User: The target is tRNA-dihydrouridine(20/20a) synthase: MMDWTDRHCRVFHRAITREALLYTEMVTAPAIVHGDRDRLLGFDPVEHPVALQLGGADPTQLARATKIAAEYGYDEINLNCGCPSDRVQSGAFGAVLMETPDLVADCVAAMMSASPVEVTVKCRIGVDDQVPAEILPRFLETVSAGGVRRFSIHARKAWLQGLSPKENRDIPPLDYPLVFEMKKAFPELHISINGGITTLDQAEEMLAGGLDGVMIGRAAYQTPFDALSEVDERLFGAGPGPTAAEVIERMRPYIAAHLEAGGRLHQITRHMLGLFAGKPGARGWRRVLSEGASKDGAGLQLLDQALEQVDEARFQTV

The starting minibinder is: MSDDDSFRLERVTRTSSGTIRYTASATVGGERWRIILRQKGRELTVYTHPEERLSSFKKKRILII

This is the structural model for those sequences.
């Protein structure tokens, strides 16, 4: 998600789950072709498995951006067909691509030809006055003919006018049944569901219903421990997930290296505020980090001070 | 020229704008390929990729952020 899932956020999420596929913020093809590639595409090896999400609508530019990005070692390249922001709309990509499935098919064919790894698509169920039951099957059929076999479907429409990006995440109604219908209609496609999924119980229900995957966005950022700590065990049959204390211990060497390289503590800790959400001491944890992390000289000692708020609350609560 | 080589046209899609997309598969030297040919008027564009990239992820459960 834009402005949320930067490399520091993904390293933090990787400290919680080893198995989940992590997605970058959307990066535009023009920015990769013309901009500072190391800044846009660099990531820490611990982030694997990690997917790069591209924005664009020109097959040639998307192929060039994909070839450049492939040198960075991403495990997957994803095309965004779901973002409704005004900045994305002015570039004629994101959710507006739901109106032009043949263009998307050309885009993904070009990307796949340039990519050493899988190319995937994230989309919505439709835009504006489109009828989702009519447009979504045509979109999947058309785009998969371009070579893509895996789709993540945000189970809402996007309104290209009249709603903010935040409103577009909340106000259009969810249509989970339509996504299940798409899996039945296209059993050879891998279909993941996205939108309004906040718990692993919901994720397990979606998988038990026949979907191939579940995409979690806001809940993974706002309540990362509850959303992610049991993923490896429950969804992948791997060993038990970490405790919150173990997550912090995994983050310490990463934070130390970041500070030594001249980075600022708040660039990392701003993503960790929700680690204790809903638990005793959560307010103290957030307060200590939020108030202290931007100050000169802020370092690992602040993390210890914030953790003391959680430890003290556990001993004092009955 | 390998005896195991093959080519199969699988799908032809026509748009109202006059674009024709051919989707094909081929086996060349024991390797499976996906081939997309896009014809718009006199322009022909060819995209290809190996099929085996697609099979490695069919069994993954994906939890995405």
């Amino acid at each position: 998600m834009m402005d949320w899932t930067d490399r520091h956020c993904r390293v933090f999420h990787r400290a919680i789950t080893r198995e989940a596929l992590l997605y970058t913020e959307m990066v535009t093809a023009p920015a990769i072709v013309h901009g500072d590639r190391d800044r846009l595409l660099g990531f820490d090896p611990v982030e694997h498995p990690v997917a790069l999400q591209l924005g664009g609508a020109d097959p040639t530019q998307l192929a060039r951006a994909t070839k450049i990005a492939a040198e960075y070692g991403y495990d997957e390249i994803n095309l965004n067909c779901g973002c409704p922001s005004d900045r994305v709309q002015s570039g004629a990509f994101g959710a507006v691509l739901m109106e032009t499935p043949d263009l998307v098919a050309d885009c993904v064919a070009a990307m796949m030809s340039a990519s050493p790894v899988e190319v995937t698509v994230k989309c919505r169920i439709g835009v504006d006055d489109q009828v989702p039951a009519e447009i979504l099957p045509r979109f999947l059929e058309t785009v998969s003919a371009g070579g893509v076999r895996r789709f993540s479907i945000h189970a809402r429409k996007a309104w290209l006018q009249g709603l903010s990006p935040k409103e577009n995440r909340d106000i259009p109604p969810l249509d989970y049944p339509l996504v299940f219908e798409m899996k039945k209609a296209f059993p050879e496609l891998h279909i993941s569901i996205n939108g309004g999924i906040t718990t692993l119980d919901q994720a397990e229900e979606m998988l038990a219903g026949g979907l191939d995957g579940v995409m979690i966005g806001r809940a993974a950022y706002q309540t990362p421990f509850d959303a992610l700590s049991e993923v490896d065990e429950r969804l992948f049959g791997a060993g038990p997930g970490p405790t919150a204390a173990e997550v912090i211990e995994r983050m310490r060497p990463y934070i130390a290296a970041h500070l030594e390289a001249g980075g600022r503590l708040h660039q990392i800790t701003r993503h960790m505020l929700g680690l204790f959400a809903g638990k005793p001491g959560a307010r103290g944890w957030r307060r200590v980090l939020s108030e202290g992390a931007s100050k000169d000289g802020a370092g690992l000692q602040l993390l210890d001070q914030a953790l003391e708020q959680v430890d003290e609350a556990r001993f004092q609560t009955v | 020229m390998s005896d195991d080589d093959s080519f199969r046209l699988e799908r032809v899609t026509r748009t109202s704008s006059g674009t024709i997309r051919y989707t094909a598969s081929a086996t060349v030297g024991g390797e499976r390929w996906r081939i997309i040919l896009r014809q718009k008027g006199r322009e022909l564009t060819v995209y290809t990729h190996p099929e085996e990239r697609l099979s490695s992820f069919k069994k993954k459960r994906i939890l995405i952020i």

Expert: However plausible they seem, all structures and binding effects here are predicted, not measured.

User: The first step swaps the binder's H to F at position 49 and I to Q at position 62. The start has no reliable pose, so neither has known contacts. Which way does binding move?

Expert: Predicted binding improves, making this the baseline. F49 rests on target M112, S113 and G147. Q62 lies against target H190 and pairs its backbone with D212 and V214. A nonpolar contact and strand pairing may anchor the binder, though neither swap is tested alone.

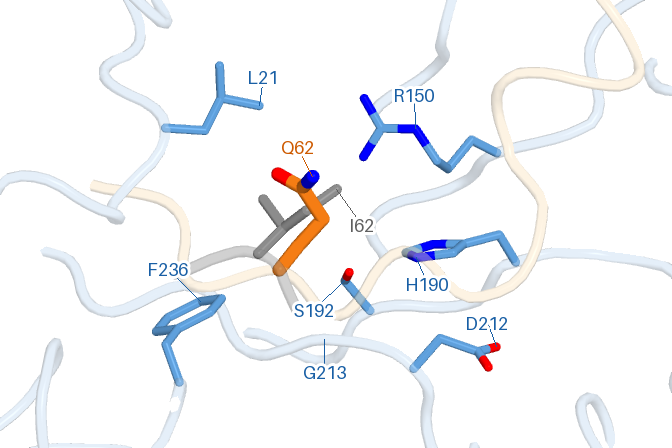
I to Q at position 62 near target H190 and D212, with the old side chain gray, the new orange and target residues blue. In every panel, a dashed line is a polar contact in that particular model; the discussion ignores those that don't recur across predictions.

User: Next come R to Y at position 38, Y to F at 47 and F to H at 57. R38 forms a salt bridge with target D106, Y47 lies on target A109, A110 and S113, and F57 grazes target E118, R150 and H190. Gain or loss?

Expert: A predicted loss, with no dependable pose. Removing the charge opposite D106 is one plausible cause.

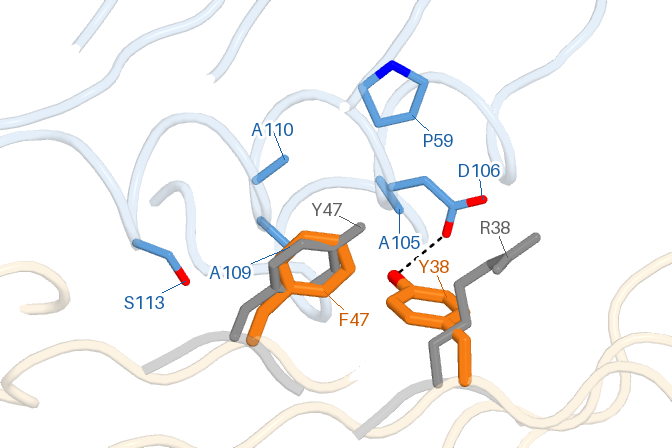
Y to F at position 47 and R to Y at 38, near target D106, A109 and S113.

User: Take Y to Q at position 47, F to Y at 57 and I to M at 65. Y47 and F57 sit as before; I65 nestles against target A20, L22 and L228, pairing its backbone with L21 and Y23. Better or worse than the baseline?

Expert: Worse in the prediction, and again the pose is uncertain. Glutamine may cover the alanines less well than tyrosine, and flexible methionine may fit less snugly than isoleucine.

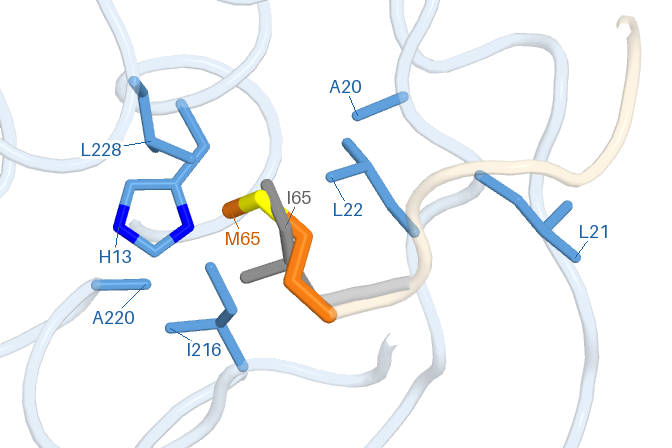
I to M at position 65, near target A20, L22 and L228.

User: What about T to Q at position 23 and G to D at 29? T23 just reaches target A145, and G29 has no lasting contact. Does binding rise or fall?

Expert: It is predicted to rise, and both swaps carry forward. Q23 settles against target A145, perhaps through its longer reach. D29 makes no stable contact, and binder I36 leaves target A109.

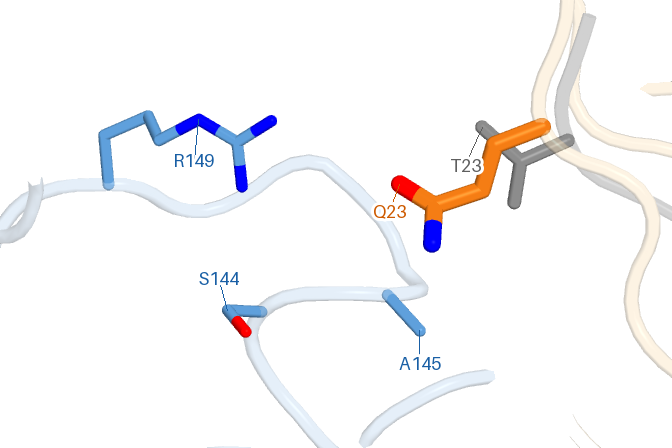
T to Q at position 23, near target S144 and A145.

User: Now T to P at position 48, F to R at 57 and K to R at 58. T48's backbone hydrogen-bonds to target S113, F57 rests on target E118 and R150, and K58 forms a salt bridge with target E188. Is that a gain or a loss?

Expert: A loss, as modelled. P48 keeps the backbone bond, but the salt bridge goes. R57 lands by target R150 and R58 by target R149, so charge repulsion may contribute.

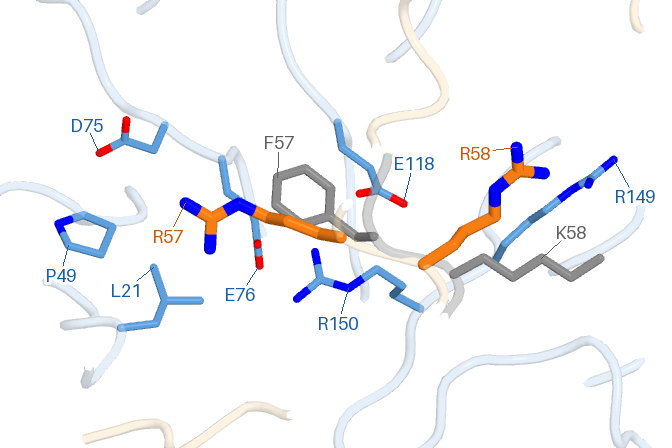
F to R at position 57 and K to R at 58, near target E118, R149 and R150.

User: Consider L to R at position 54, K to R at 58 and R to K at 61. L54 leans on target R149, and K58 pairs with target E188. R61 contacts target L207 and F236 and hydrogen-bonds to L235's backbone. How does this compare with the baseline?

Expert: It is expected to bind worse. R54 only brushes target P116, V117 and E118, R58 has no steady partner, and K61 retains only target L207. Losing the E188 bridge is again a possible cause.

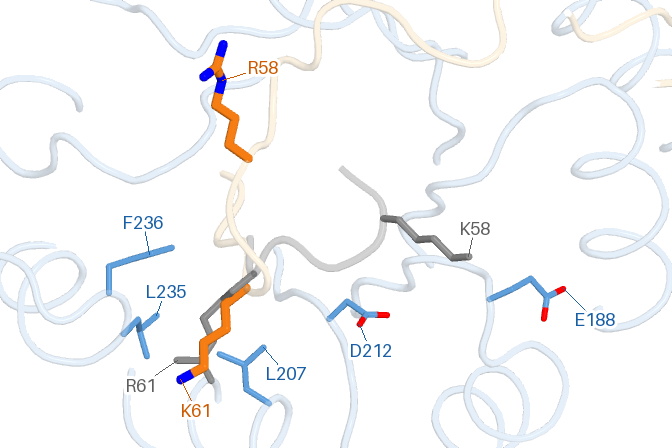
R to K at position 61 and K to R at 58, near target E188, L207 and F236.

User: Then R to E at position 53, F to A at 57 and L to E at 63. R53 touches target M112, P116 and V117, and F57 touches target E118 and R150. L63 sits among target V214, I216, V231, L235 and F236. Which direction?

Expert: Predicted binding deteriorates sharply, leaving no trustworthy pose. Burying a charge in L63's hydrophobic site is probably costly, though the other swaps may also hurt.

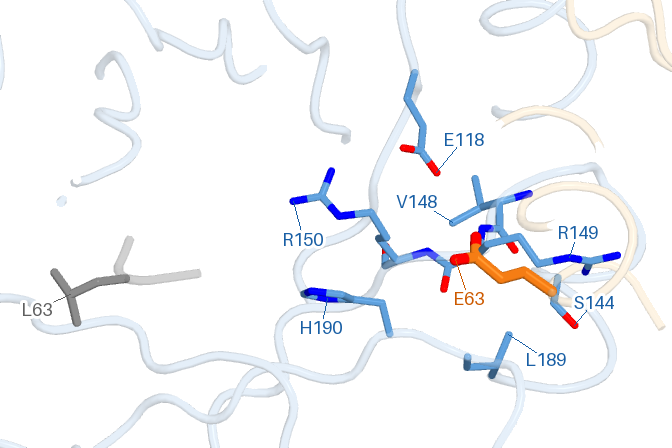
L to E at position 63, with the variant laid onto the earlier pose, near target R149, R150 and H190.

User: Try T to S at position 15, T to P at 48 and F to R at 57. T15 touches and hydrogen-bonds to target D102, T48 bonds to target S113, and F57 still lies on target E118 and R150. Gain or loss?

Expert: A predicted gain, and the new baseline. S15 and P48 preserve the hydrogen bonds, while R57 has no settled contact. Binder R11 switches its salt bridge from target E141 to E188. P48 and R57 lost when combined with R58, suggesting that R58 hurts, S15 helps, or both.

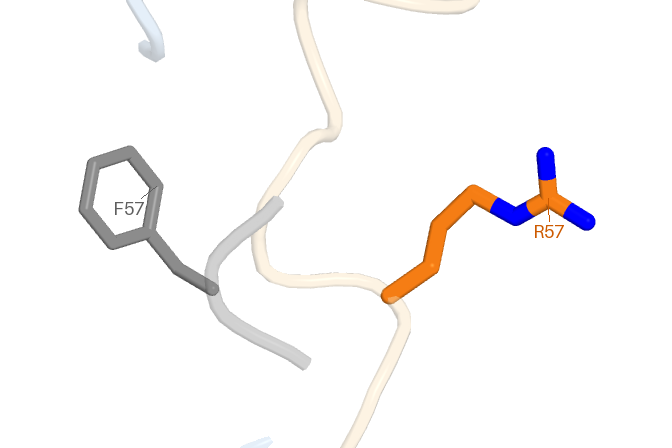
F to R at position 57, with the old binder laid onto the new pose and no target residue close enough to draw.

User: Next are I to Q at position 36 and K to R at 59. I36 covers target G146 and G147, and K59 skims target D212. Better or worse?

Expert: Far worse, by prediction. Q36 keeps only target G146, and R59 grazes target H190. Binder R11 loses its E188 bridge, and binder T13 leaves target E141. Polar glutamine may suit the exposed glycine surface poorly.

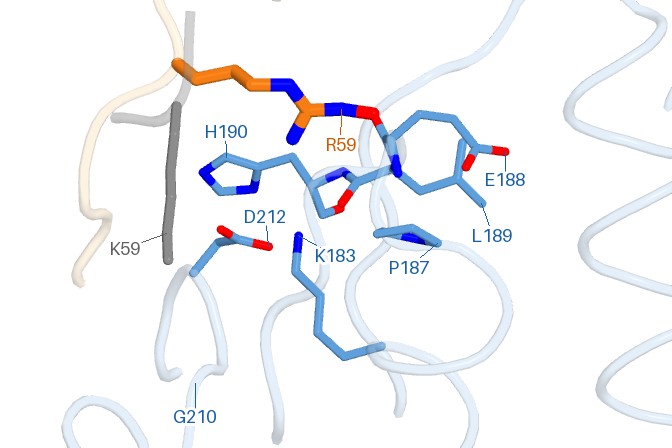
K to R at position 59, near target H190 and D212.

User: Now K to Q at position 60, Q to E at 62 and L to W at 63. K60's backbone bonds to target H190. Q62 hydrogen-bonds to target R150 and pairs with D212 and V214, while L63 occupies its hydrophobic site. How does binding change?

Expert: It drops steeply in the prediction, with no reliable placement. Tryptophan may be too bulky for that site, and E62 puts a negative charge near target D212.

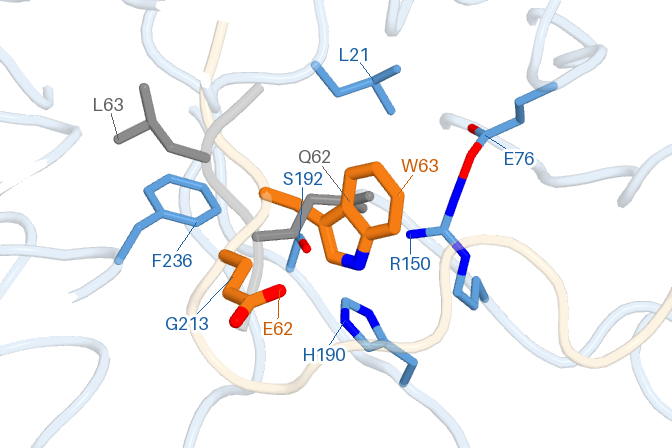
L to W at position 63 and Q to E at 62, near target L21, R150 and F236.

User: What of S to Q at position 56 and K to F at 60? S56 hydrogen-bonds to target E118 and touches R150; K60 has its backbone bond to target H190. A gain or a loss?

Expert: The prediction is a loss. F60 finds target L21 and P49, but both hydrogen bonds disappear, Q56 has no persistent partner, and binder R61 loses target L207 and L235. The new packing apparently fails to compensate.

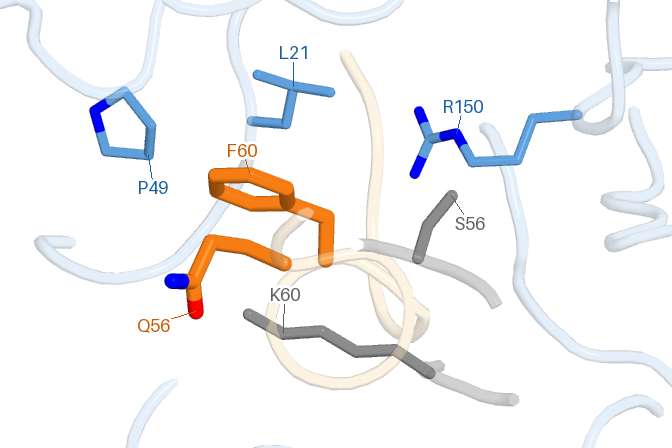
K to F at position 60 and S to Q at 56, with the old binder laid onto the new pose, near target L21, P49 and R150.

User: Take S to E at position 16, L to R at 54 and R to K at 61. S16 has no regular contact. L54 touches target M112, E118 and R149, and R61 touches target L207, L235 and F236. Above or below the baseline?

Expert: Above, as computed, so all three stay. E16 forms a salt bridge with target R138. R54 rests on target V117 and pairs its backbone with E118, while K61 makes only glancing contacts. The new bridge may help, but R54 and K61 lost earlier alongside R58 on a different baseline, so credit is uncertain.

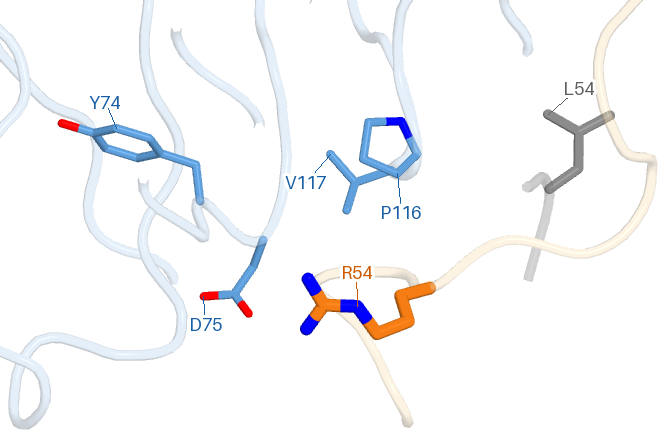
L to R at position 54, with the old binder laid onto the new pose, near target D75, P116 and V117.

User: Then F to N at position 49 and K to I at 61. F49 lies on target M112, and K61 brushes target L207, D212, L235 and F236. Up or down?

Expert: Far down, in the prediction. N49 hardly reaches target M112, and I61 rests on target H190. Binder Q23 gains hydrogen bonds, but binder R53 leaves M112 and binder R34 loses packing against target G147 and R149. The methionine probably favors a larger nonpolar partner.

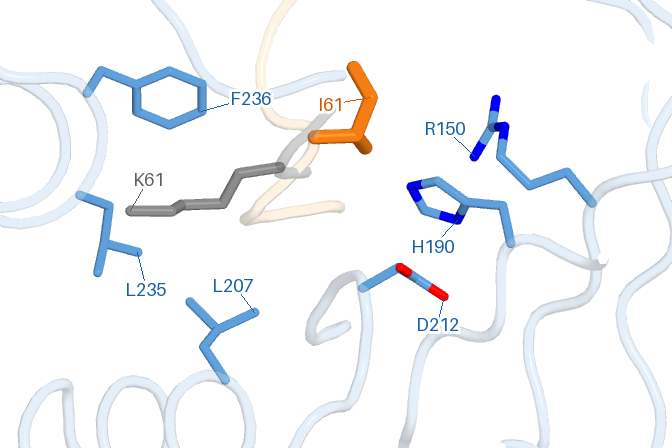
K to I at position 61, near target H190, L207 and F236.

User: Consider Q to T at position 23, S to Q at 56 and K to Y at 61. Q23 lies on target A145, S56 now pairs its backbone with target D75 and hydrogen-bonds to E76, and K61 sits as before. Gain or loss?

Expert: A large predicted loss. Y61 rests on target L207, but T23 and Q56 barely reach target A145 and D75. Binder R11, T13 and R21 also lose contacts. Both variants with Q56 lose hydrogen bonds there, suggesting this loop prefers small serine.

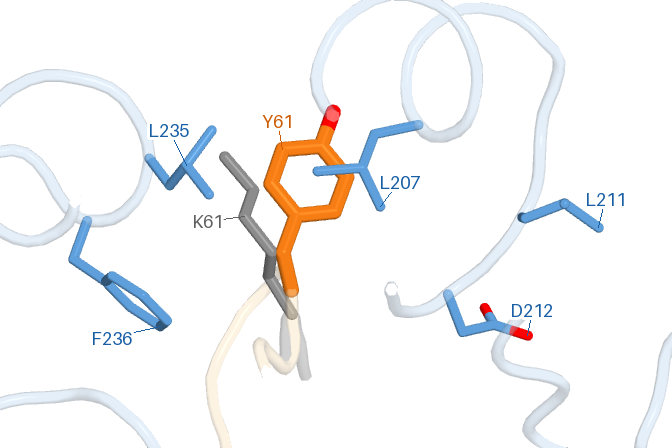
K to Y at position 61, near target L207, L235 and F236.

User: Which design is best overall, and what does this target want?

Expert: The best is the baseline that introduces E16, R54 and K61, predicted to bind far better than the start, with a confident interface: MSDDDSFRLERVTRSESGTIRYQASATVDGERWRIILRQKGRELTVYPFPEERRSSRKKKKQLII

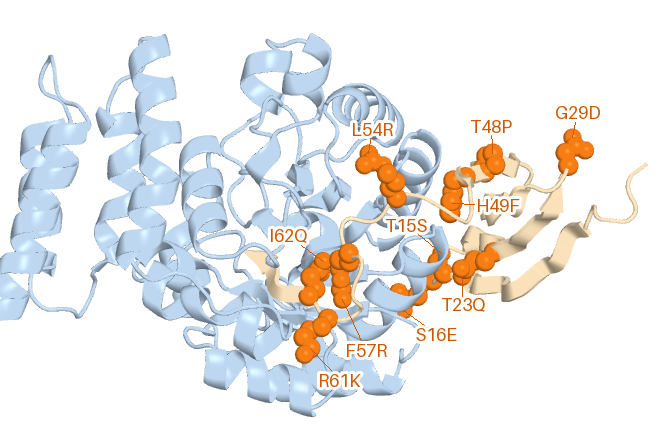
The whole final complex, with target pale blue, binder pale orange and side chains that differ from the start as orange spheres.

The predictions favor a binder strand at positions 62 to 65 that pairs with target L21, Y23, D212, V214 and I216. It carries neutral Q62 and aliphatic L63, I64 and I65, with L63 against target V231, L235 and F236.

Elsewhere, they favor aromatic Y47 and F49 over target A109, A110 and M112, nonpolar I36 over target G146 and G147, and Q23 reaching target A145. Small, polar S56 suits target D75 and E76. Opposite charges complete the interface: binder R11 with target E188, E16 with R138, R21 with D102 and D106, R38 with D106, and K59 with E19.

Because the swaps come in groups, the warnings are inferences. The predictions argue against charge or bulk at binder position 63, polar replacements at 36 and 49, glutamine at 56, arginine at 58, and isoleucine or tyrosine at 61.